The target was a GNAT family N-acetyltransferase from Staphylococcus.

Target sequence: MTHIRYLTIEDLPIYHALLLQGIDKKLEVMAWKLQNKKCLEEANISRILSPETTDYNIIGAFDGEELIGAVTLIHTNRYSIAHKATLENMCVKGENHNARASISNLLMRKVFEICDEKQIEILMTSLVSNNISGKVFFSNLNFETLVLEQHARKYEDYYVDEHWLIYYFNKQDIELFE

Starting minibinder: MDFTKDDIKDLLFYLGKEGKDFSKEQRKKANEYKKVDTEEEVVELMKEVLKDEDYLKLLRKFFAEKTAKEILEFVNR

All structures and changes in binding described here were predicted, not measured.

The first variant put tryptophan in place of the binder's Phe62, glutamate in place of Ala64 and leucine in place of Lys66. Phe62 had rested against target Lys135, Val136 and Ser139, Ala64 had touched target Leu148, and Lys66 had grazed target Asp161. Predicted binding after these swaps was far worse than that of the parent sequence, the best design so far. No reliable placement emerged, perhaps because of the bulkier ring or the charge beside a hydrophobic leucine.

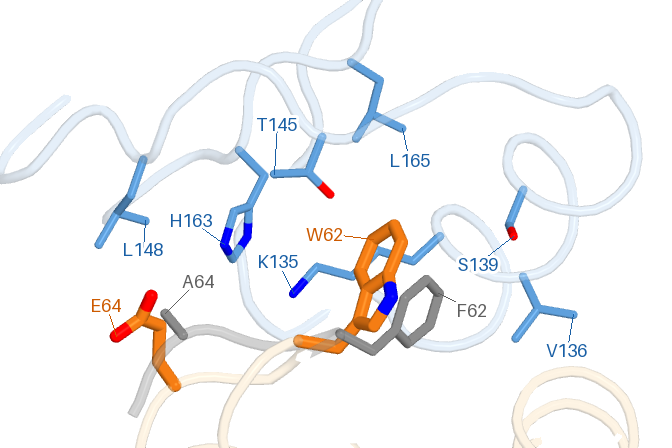
Tryptophan at 62 and glutamate at 64 near target Lys135, Val136 and Leu148, with old side chains gray, new ones orange and target residues blue. Only one of the repeated predictions is pictured each time, with dashes for its possible hydrogen bonds; the text goes by what most predictions agree on, which may be fewer bonds.

Next came threonine in place of Asp10, which had hydrogen-bonded to target His97 and Ser133, and aspartate in place of Glu73, which had no steady target contact. Binding rose in the model, and this variant became the parent sequence. Thr10 lost both hydrogen bonds but still touched target His97 and Val136. Nearby, the binder's Asp6 gained a salt bridge to target Arg100 and a hydrogen bond to the His97 backbone, which may have outweighed the losses.

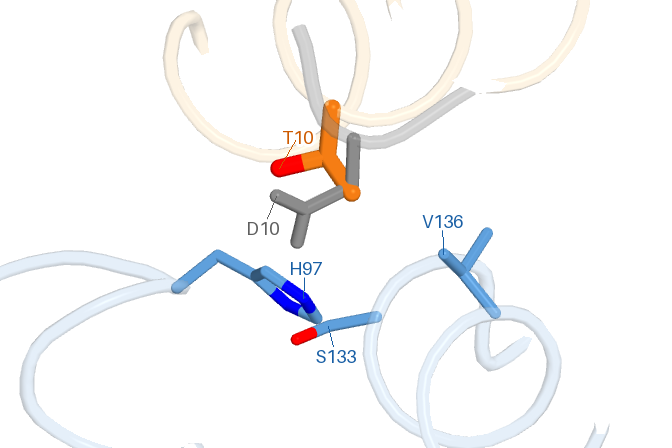
Threonine in place of Asp10, beside target His97, Ser133 and Val136.

Aspartate in place of Thr10 was combined with lysine in place of Glu18 and valine in place of Ile71. Thr10 had touched target His97 and Val136, Ile71 had touched target Ile132, and Glu18 had no lasting partner. Our calculations indicated that these swaps strongly disfavored complex formation. Asp10 recovered its hydrogen bonds as Asp6 lost its new contacts, and Val71 scarcely reached target Ile132. Poorer hydrophobic packing or the charge reversal at 18 may have been responsible.

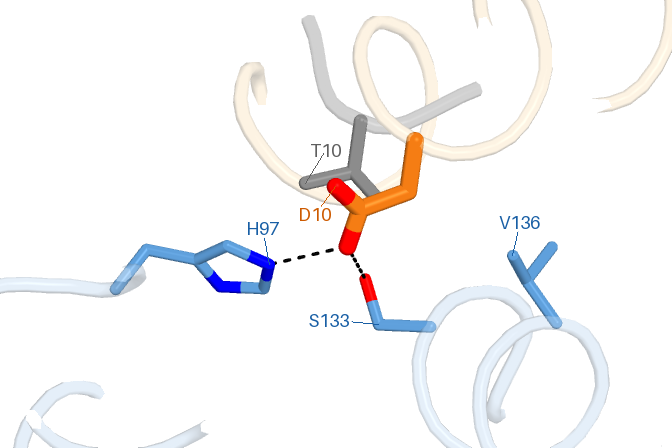
Aspartate in place of Thr10, with target His97, Ser133 and Val136.

Another variant had aspartate in place of Thr10, glutamine in place of Phe13 and leucine in place of Phe62. Phe13 had made no steady target contact, whereas the other two flanked target Val136. Predicted binding resembled that of the parent sequence, which was retained. Gln13 brushed target Asn140, and Leu62 kept only a backbone hydrogen bond to target Lys135. Renewed hydrogen bonds from Asp7 and Asp10 to target Ser133 possibly offset the lost packing.

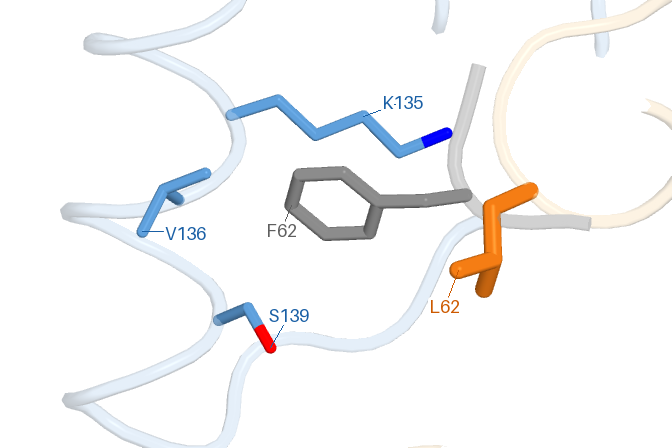
Leucine in place of Phe62, near target Lys135, Val136 and Ser139.

Aspartate in place of Thr10 and leucine in place of Phe62, the pair around target Val136, were then tested alone. Computed binding was on par with that of the parent sequence, so neither was kept. The contacts at both positions matched the previous variant's, suggesting that glutamine at 13 had mattered little and that the ring at 62 was replaceable.

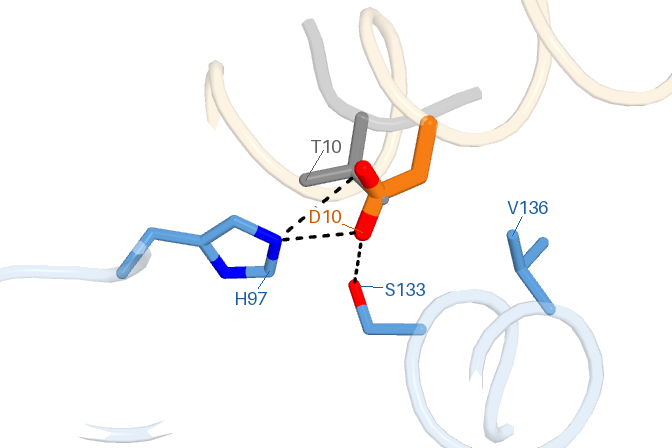
Target His97, Ser133 and Val136 around aspartate in place of Thr10.

We tried glutamine in place of Phe62, asparagine in place of Phe63 and arginine in place of Glu70. The rings had covered target Ile132, Lys135, Val136 and Ser139, and Glu70 had hydrogen-bonded to target Asn130. Modelled binding dropped steeply, and the binder's position became uncertain. Polar amides were probably poor cover for this largely hydrophobic patch, although the charge reversal could also have contributed.

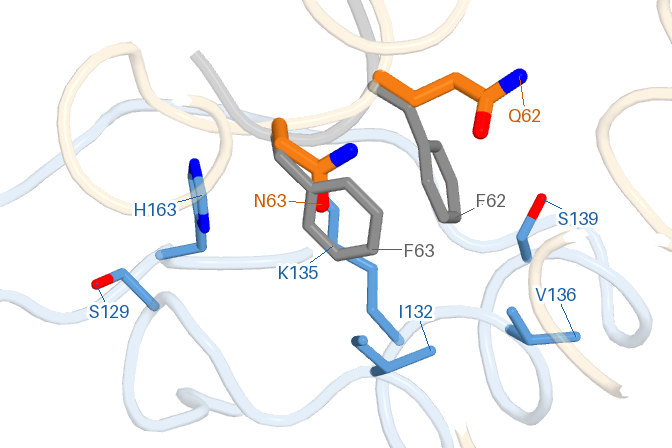
Glutamine at 62 and asparagine at 63, overlaid on the parent pose near target Ile132, Lys135 and Val136.

Tyrosine in place of Phe3 came with phenylalanine in place of Lys17 and leucine in place of Lys66. Phe3 had lain against target Asn130 and Ile132, Lys17 had hydrogen-bonded to target Asn140, and Lys66 had formed a salt bridge with target Asp161. The calculations indicated that the swaps heavily disfavored binding. They gave no dependable complex, but neither replacement for lysine could have supplied those polar bonds.

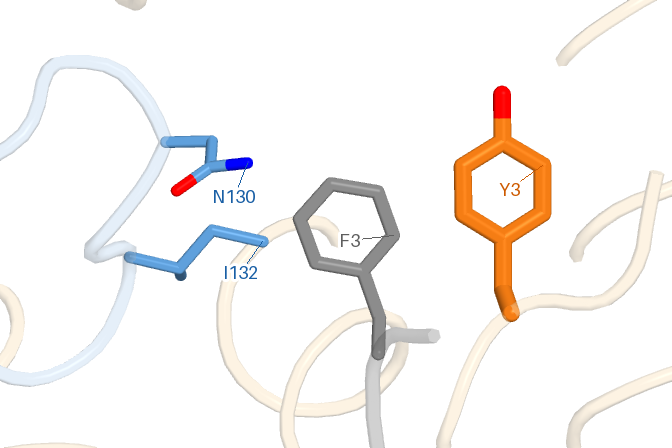
Tyrosine in place of Phe3, overlaid on the parent pose beside target Asn130 and Ile132.

The next swaps were histidine in place of Asp6, which had engaged target Asn96, His97 and Arg100, and isoleucine in place of Asp7, which had touched target Ile132. This variant's predicted binding trailed far behind that of the parent sequence, with no trustworthy docking. Removing two negative charges, one of them paired with target Arg100, was a plausible cause.

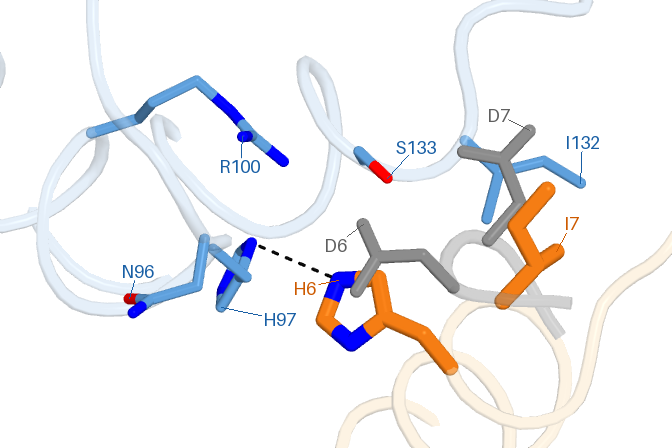
Histidine at 6 and isoleucine at 7, with target His97, Arg100, Ile132 and Ser133.

Tyrosine in place of Phe63, a neighbour of target Ile132 and Lys135, was paired with aspartate in place of Glu70, the partner of target Asn130. Binding was predicted to be much worse than that of the parent sequence, and the arrangement was unresolved. Both swaps were conservative, yet a hydroxyl can be costly to bury, and a shorter acid may not reach its partner.

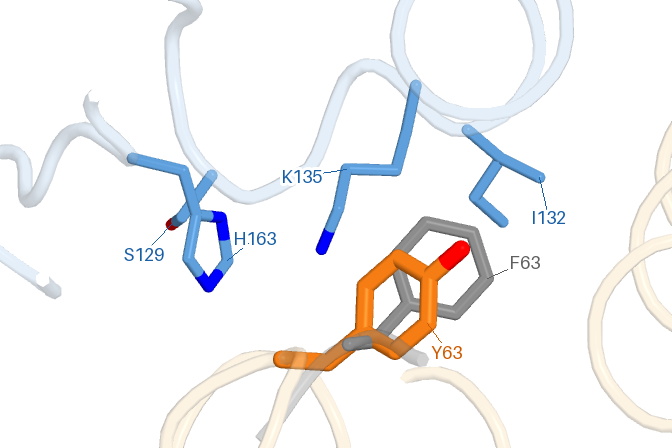
Tyrosine in place of Phe63, near target Ile132, Lys135 and His163.

We then tried valine in place of Met1, tyrosine in place of Leu11 and leucine in place of Tyr14. The original residues had, respectively, skimmed target Asn130, touched target Ile132 and rested on target Val136. Binding fell sharply in the model, leaving no credible pose. Enlarging one side chain and shrinking another may have spoiled the first helix's fit.

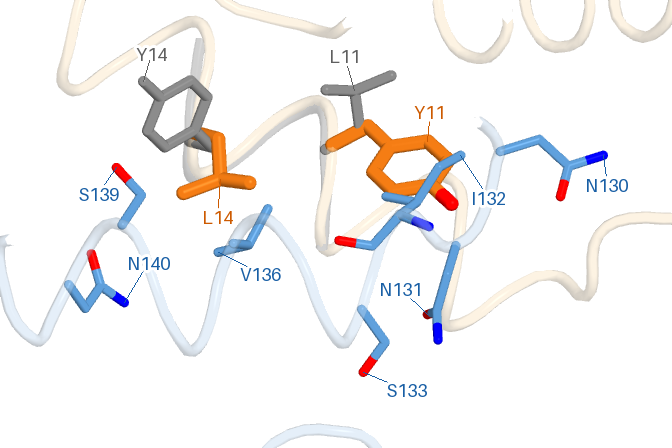
Tyrosine at 11 and leucine at 14, overlaid on the parent pose by target Ile132 and Val136.

Arginine in place of Lys17, which had bonded to target Asn140, accompanied asparagine in place of Ile71, which had leaned on target Ile132. Our calculations indicated that the pair greatly disfavored complex formation, and they settled on no clear structure. Arginine preserved the charge, so the polar residue facing an isoleucine was the likelier culprit.

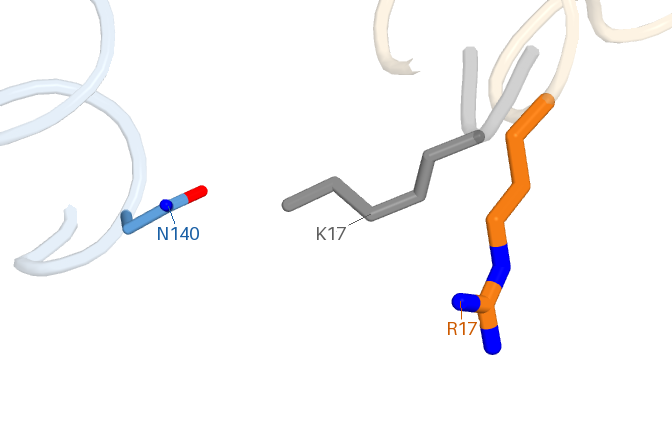
Arginine in place of Lys17, overlaid on the parent pose near target Asn140.

Tyrosine in place of Phe63 was also tested with glutamate in place of Ala64. These positions had contacted target Ile132, Lys135 and Leu148. Computed binding fell far short of that of the parent sequence, and the binder could not be placed reliably. Both swaps brought polar groups to hydrophobic contacts, and either might have been at fault.

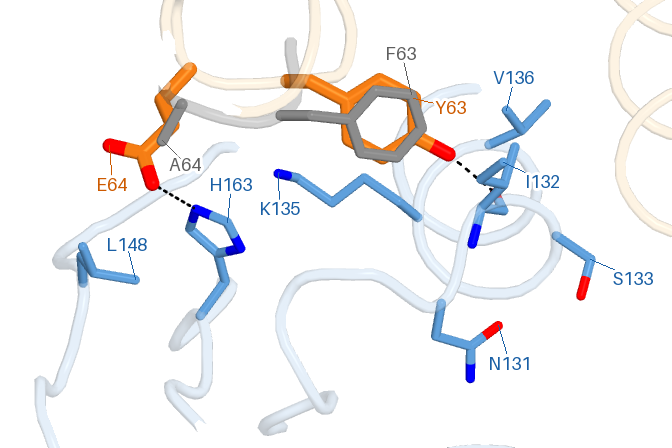
Tyrosine at 63 and glutamate at 64, with target Ile132, Lys135 and Leu148.

The following variant carried aspartate in place of Thr10, alanine in place of Met46 and glycine in place of Ala64. Thr10 had touched target His97 and Val136, Ala64 had met target Leu148, and Met46 had no steady target contact. Predicted binding was better than that of the parent sequence, and all three swaps were carried forward. Asp10 again hydrogen-bonded to target His97 and Ser133, and Asp7 to Ser133, while Ala46 and Gly64 made no lasting contact. Those bonds had returned before without a gain, so the contacts did not explain this one. Glycine may have eased the loop leading into the fifth helix.

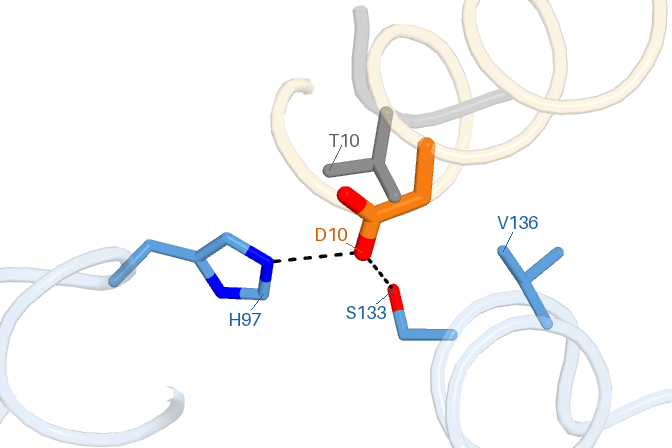
Aspartate in place of Thr10, facing target His97, Ser133 and Val136.

We tried serine in place of Asp7, isoleucine in place of Phe62 and leucine in place of Lys66. Asp7 had bonded to target Ser133, Phe62 had spanned target Lys135, Val136 and Ser139, and Lys66 had paired with target Asp161. Modelled binding held steady, and the parent sequence stayed. Ser7 lost the hydrogen bonds, but Ile62 still touched target Lys135, and Leu66 lay against target Tyr159 and Asp161. New packing seemed to compensate for lost polar bonds.

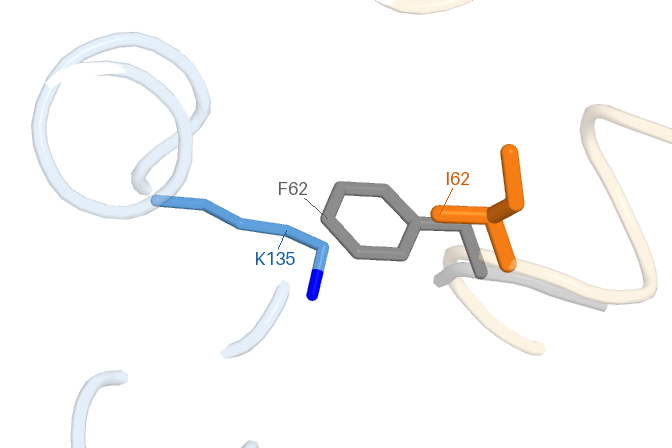
Isoleucine in place of Phe62 beside target Lys135, with the old binder overlaid on the new pose.

Glutamate in place of Asp7, serine in place of Phe62 and leucine in place of Ile71 altered residues that had contacted target Ser133, Val136 and Ile132, respectively. The calculations indicated that these swaps disfavored binding. Leu71 still touched target Ile132, but Glu7 lost the hydrogen bonds and Ser62 bonded only through its backbone. Position 62 possibly needed more hydrophobic bulk than serine offered.

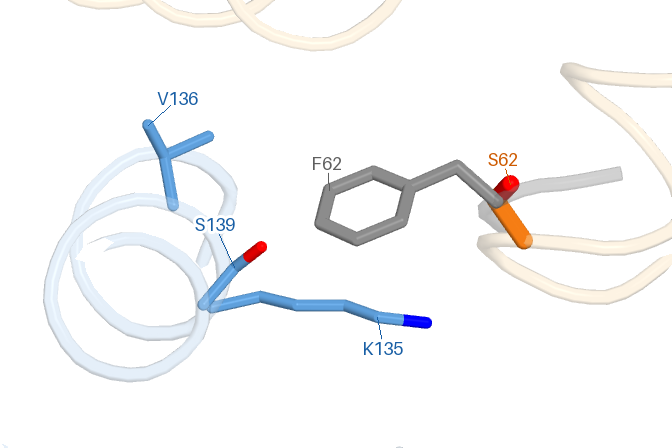
Serine in place of Phe62, near target Lys135, Val136 and Ser139.

Asparagine in place of Asp10, the partner of target His97 and Ser133, was joined by tyrosine in place of Phe63, which had lain against target Ile132 and Lys135. Predicted binding trailed that of the parent sequence. Asn10 kept its hydrogen bonds and Tyr63 added one to the backbone of target Ile132, but contact with target Val136 from position 10 and the Lys66 salt bridge disappeared. The extra bond may not have repaid the cost of burying a hydroxyl.

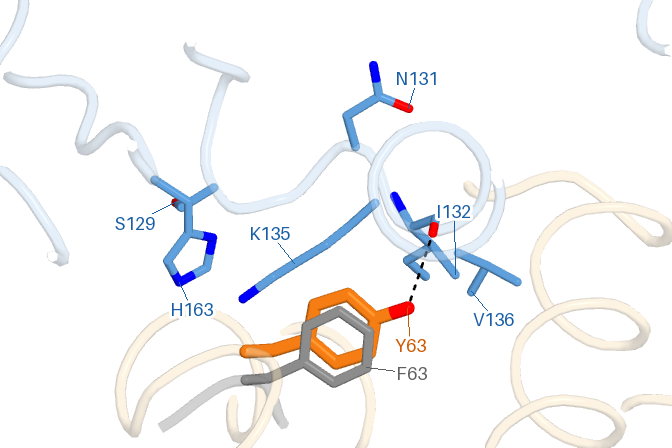
Tyrosine in place of Phe63, with target Ile132, Lys135 and His163.

Leucine in place of Tyr14, which had touched target Val136, came with valine in place of Glu70, which had bonded to target Asn130. Computed binding was far worse than that of the parent sequence. Leu14 still reached target Val136, but Phe62 no longer did, and Val70 had no steady partner. Thinner hydrophobic cover and the missing hydrogen bond could both have contributed.

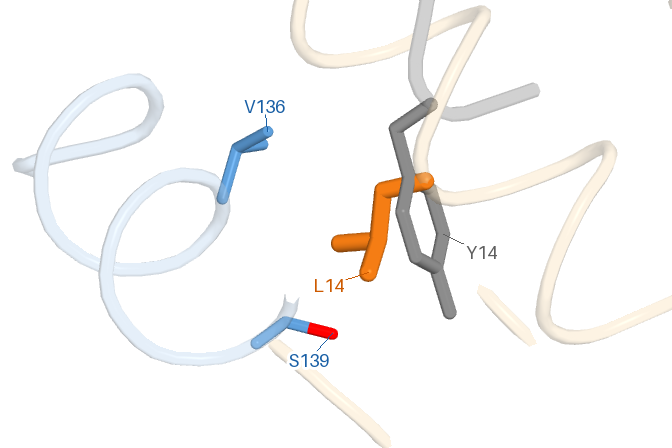
Leucine in place of Tyr14, beside target Val136 and Ser139.

We tried glutamate in place of Asp10, bonded to target His97 and Ser133, with phenylalanine in place of Leu11, which had only grazed target Ile132. Binding dropped markedly in the model. Phe11 made fuller contact with target Ile132, while Glu10 kept the bond to His97 but lost that to Ser133. The larger side chains may have crowded the interface.

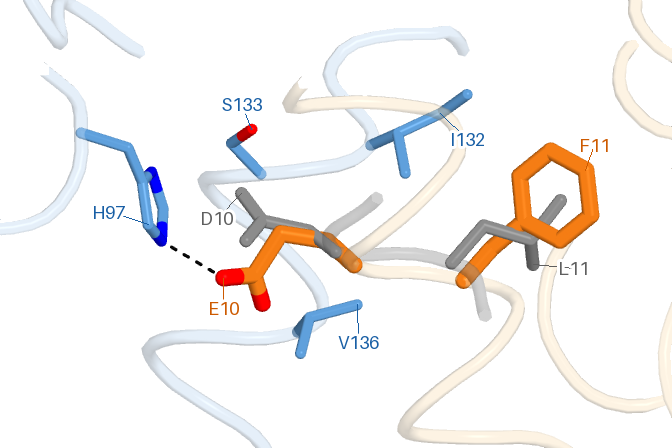
Glutamate at 10 and phenylalanine at 11, with target His97, Ile132, Ser133 and Val136.

The best design overall had alanine in place of Met46, glycine in place of Ala64 and aspartate in place of Glu73, with Asp10 restored. It was predicted to bind far better than the starting minibinder, although none of these three new residues made steady contact with the target.

Final sequence: MDFTKDDIKDLLFYLGKEGKDFSKEQRKKANEYKKVDTEEEVVELAKEVLKDEDYLKLLRKFFGEKTAKEILDFVNR

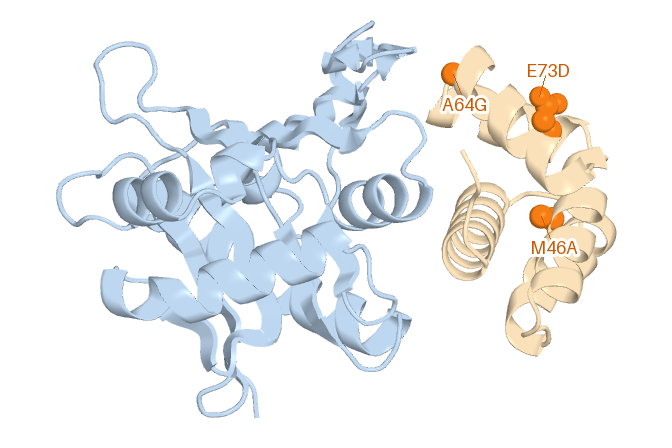
The final complex, with the target pale blue, the binder pale orange and side chains that differ from the start as orange spheres.

The predictions favored hydrophobic cover for the target helix bearing Ile132, Lys135 and Val136, supplied by the binder's Phe3, Tyr14, Phe62, Phe63 and Ile71. Position 62 tolerated leucine or isoleucine, whereas every variant altering 14, 63 or 71 fared worse. Around this patch, they favored acidic Asp6 near target His97 and Arg100, compact polar residues at 7 and 10 facing target Ser133 and His97, Lys17 for target Asn140, and Glu70 for target Asn130. Lys66 paired with target Asp161 but appeared replaceable, and the loop at 64 did best with a small residue.

The predictions argued against polar groups at 62, 63 or 71, aromatic rings at 11, and glutamate at 7, 10 or 64. Because the swaps always came in groups, these preferences remained inferences, strongest where different combinations agreed.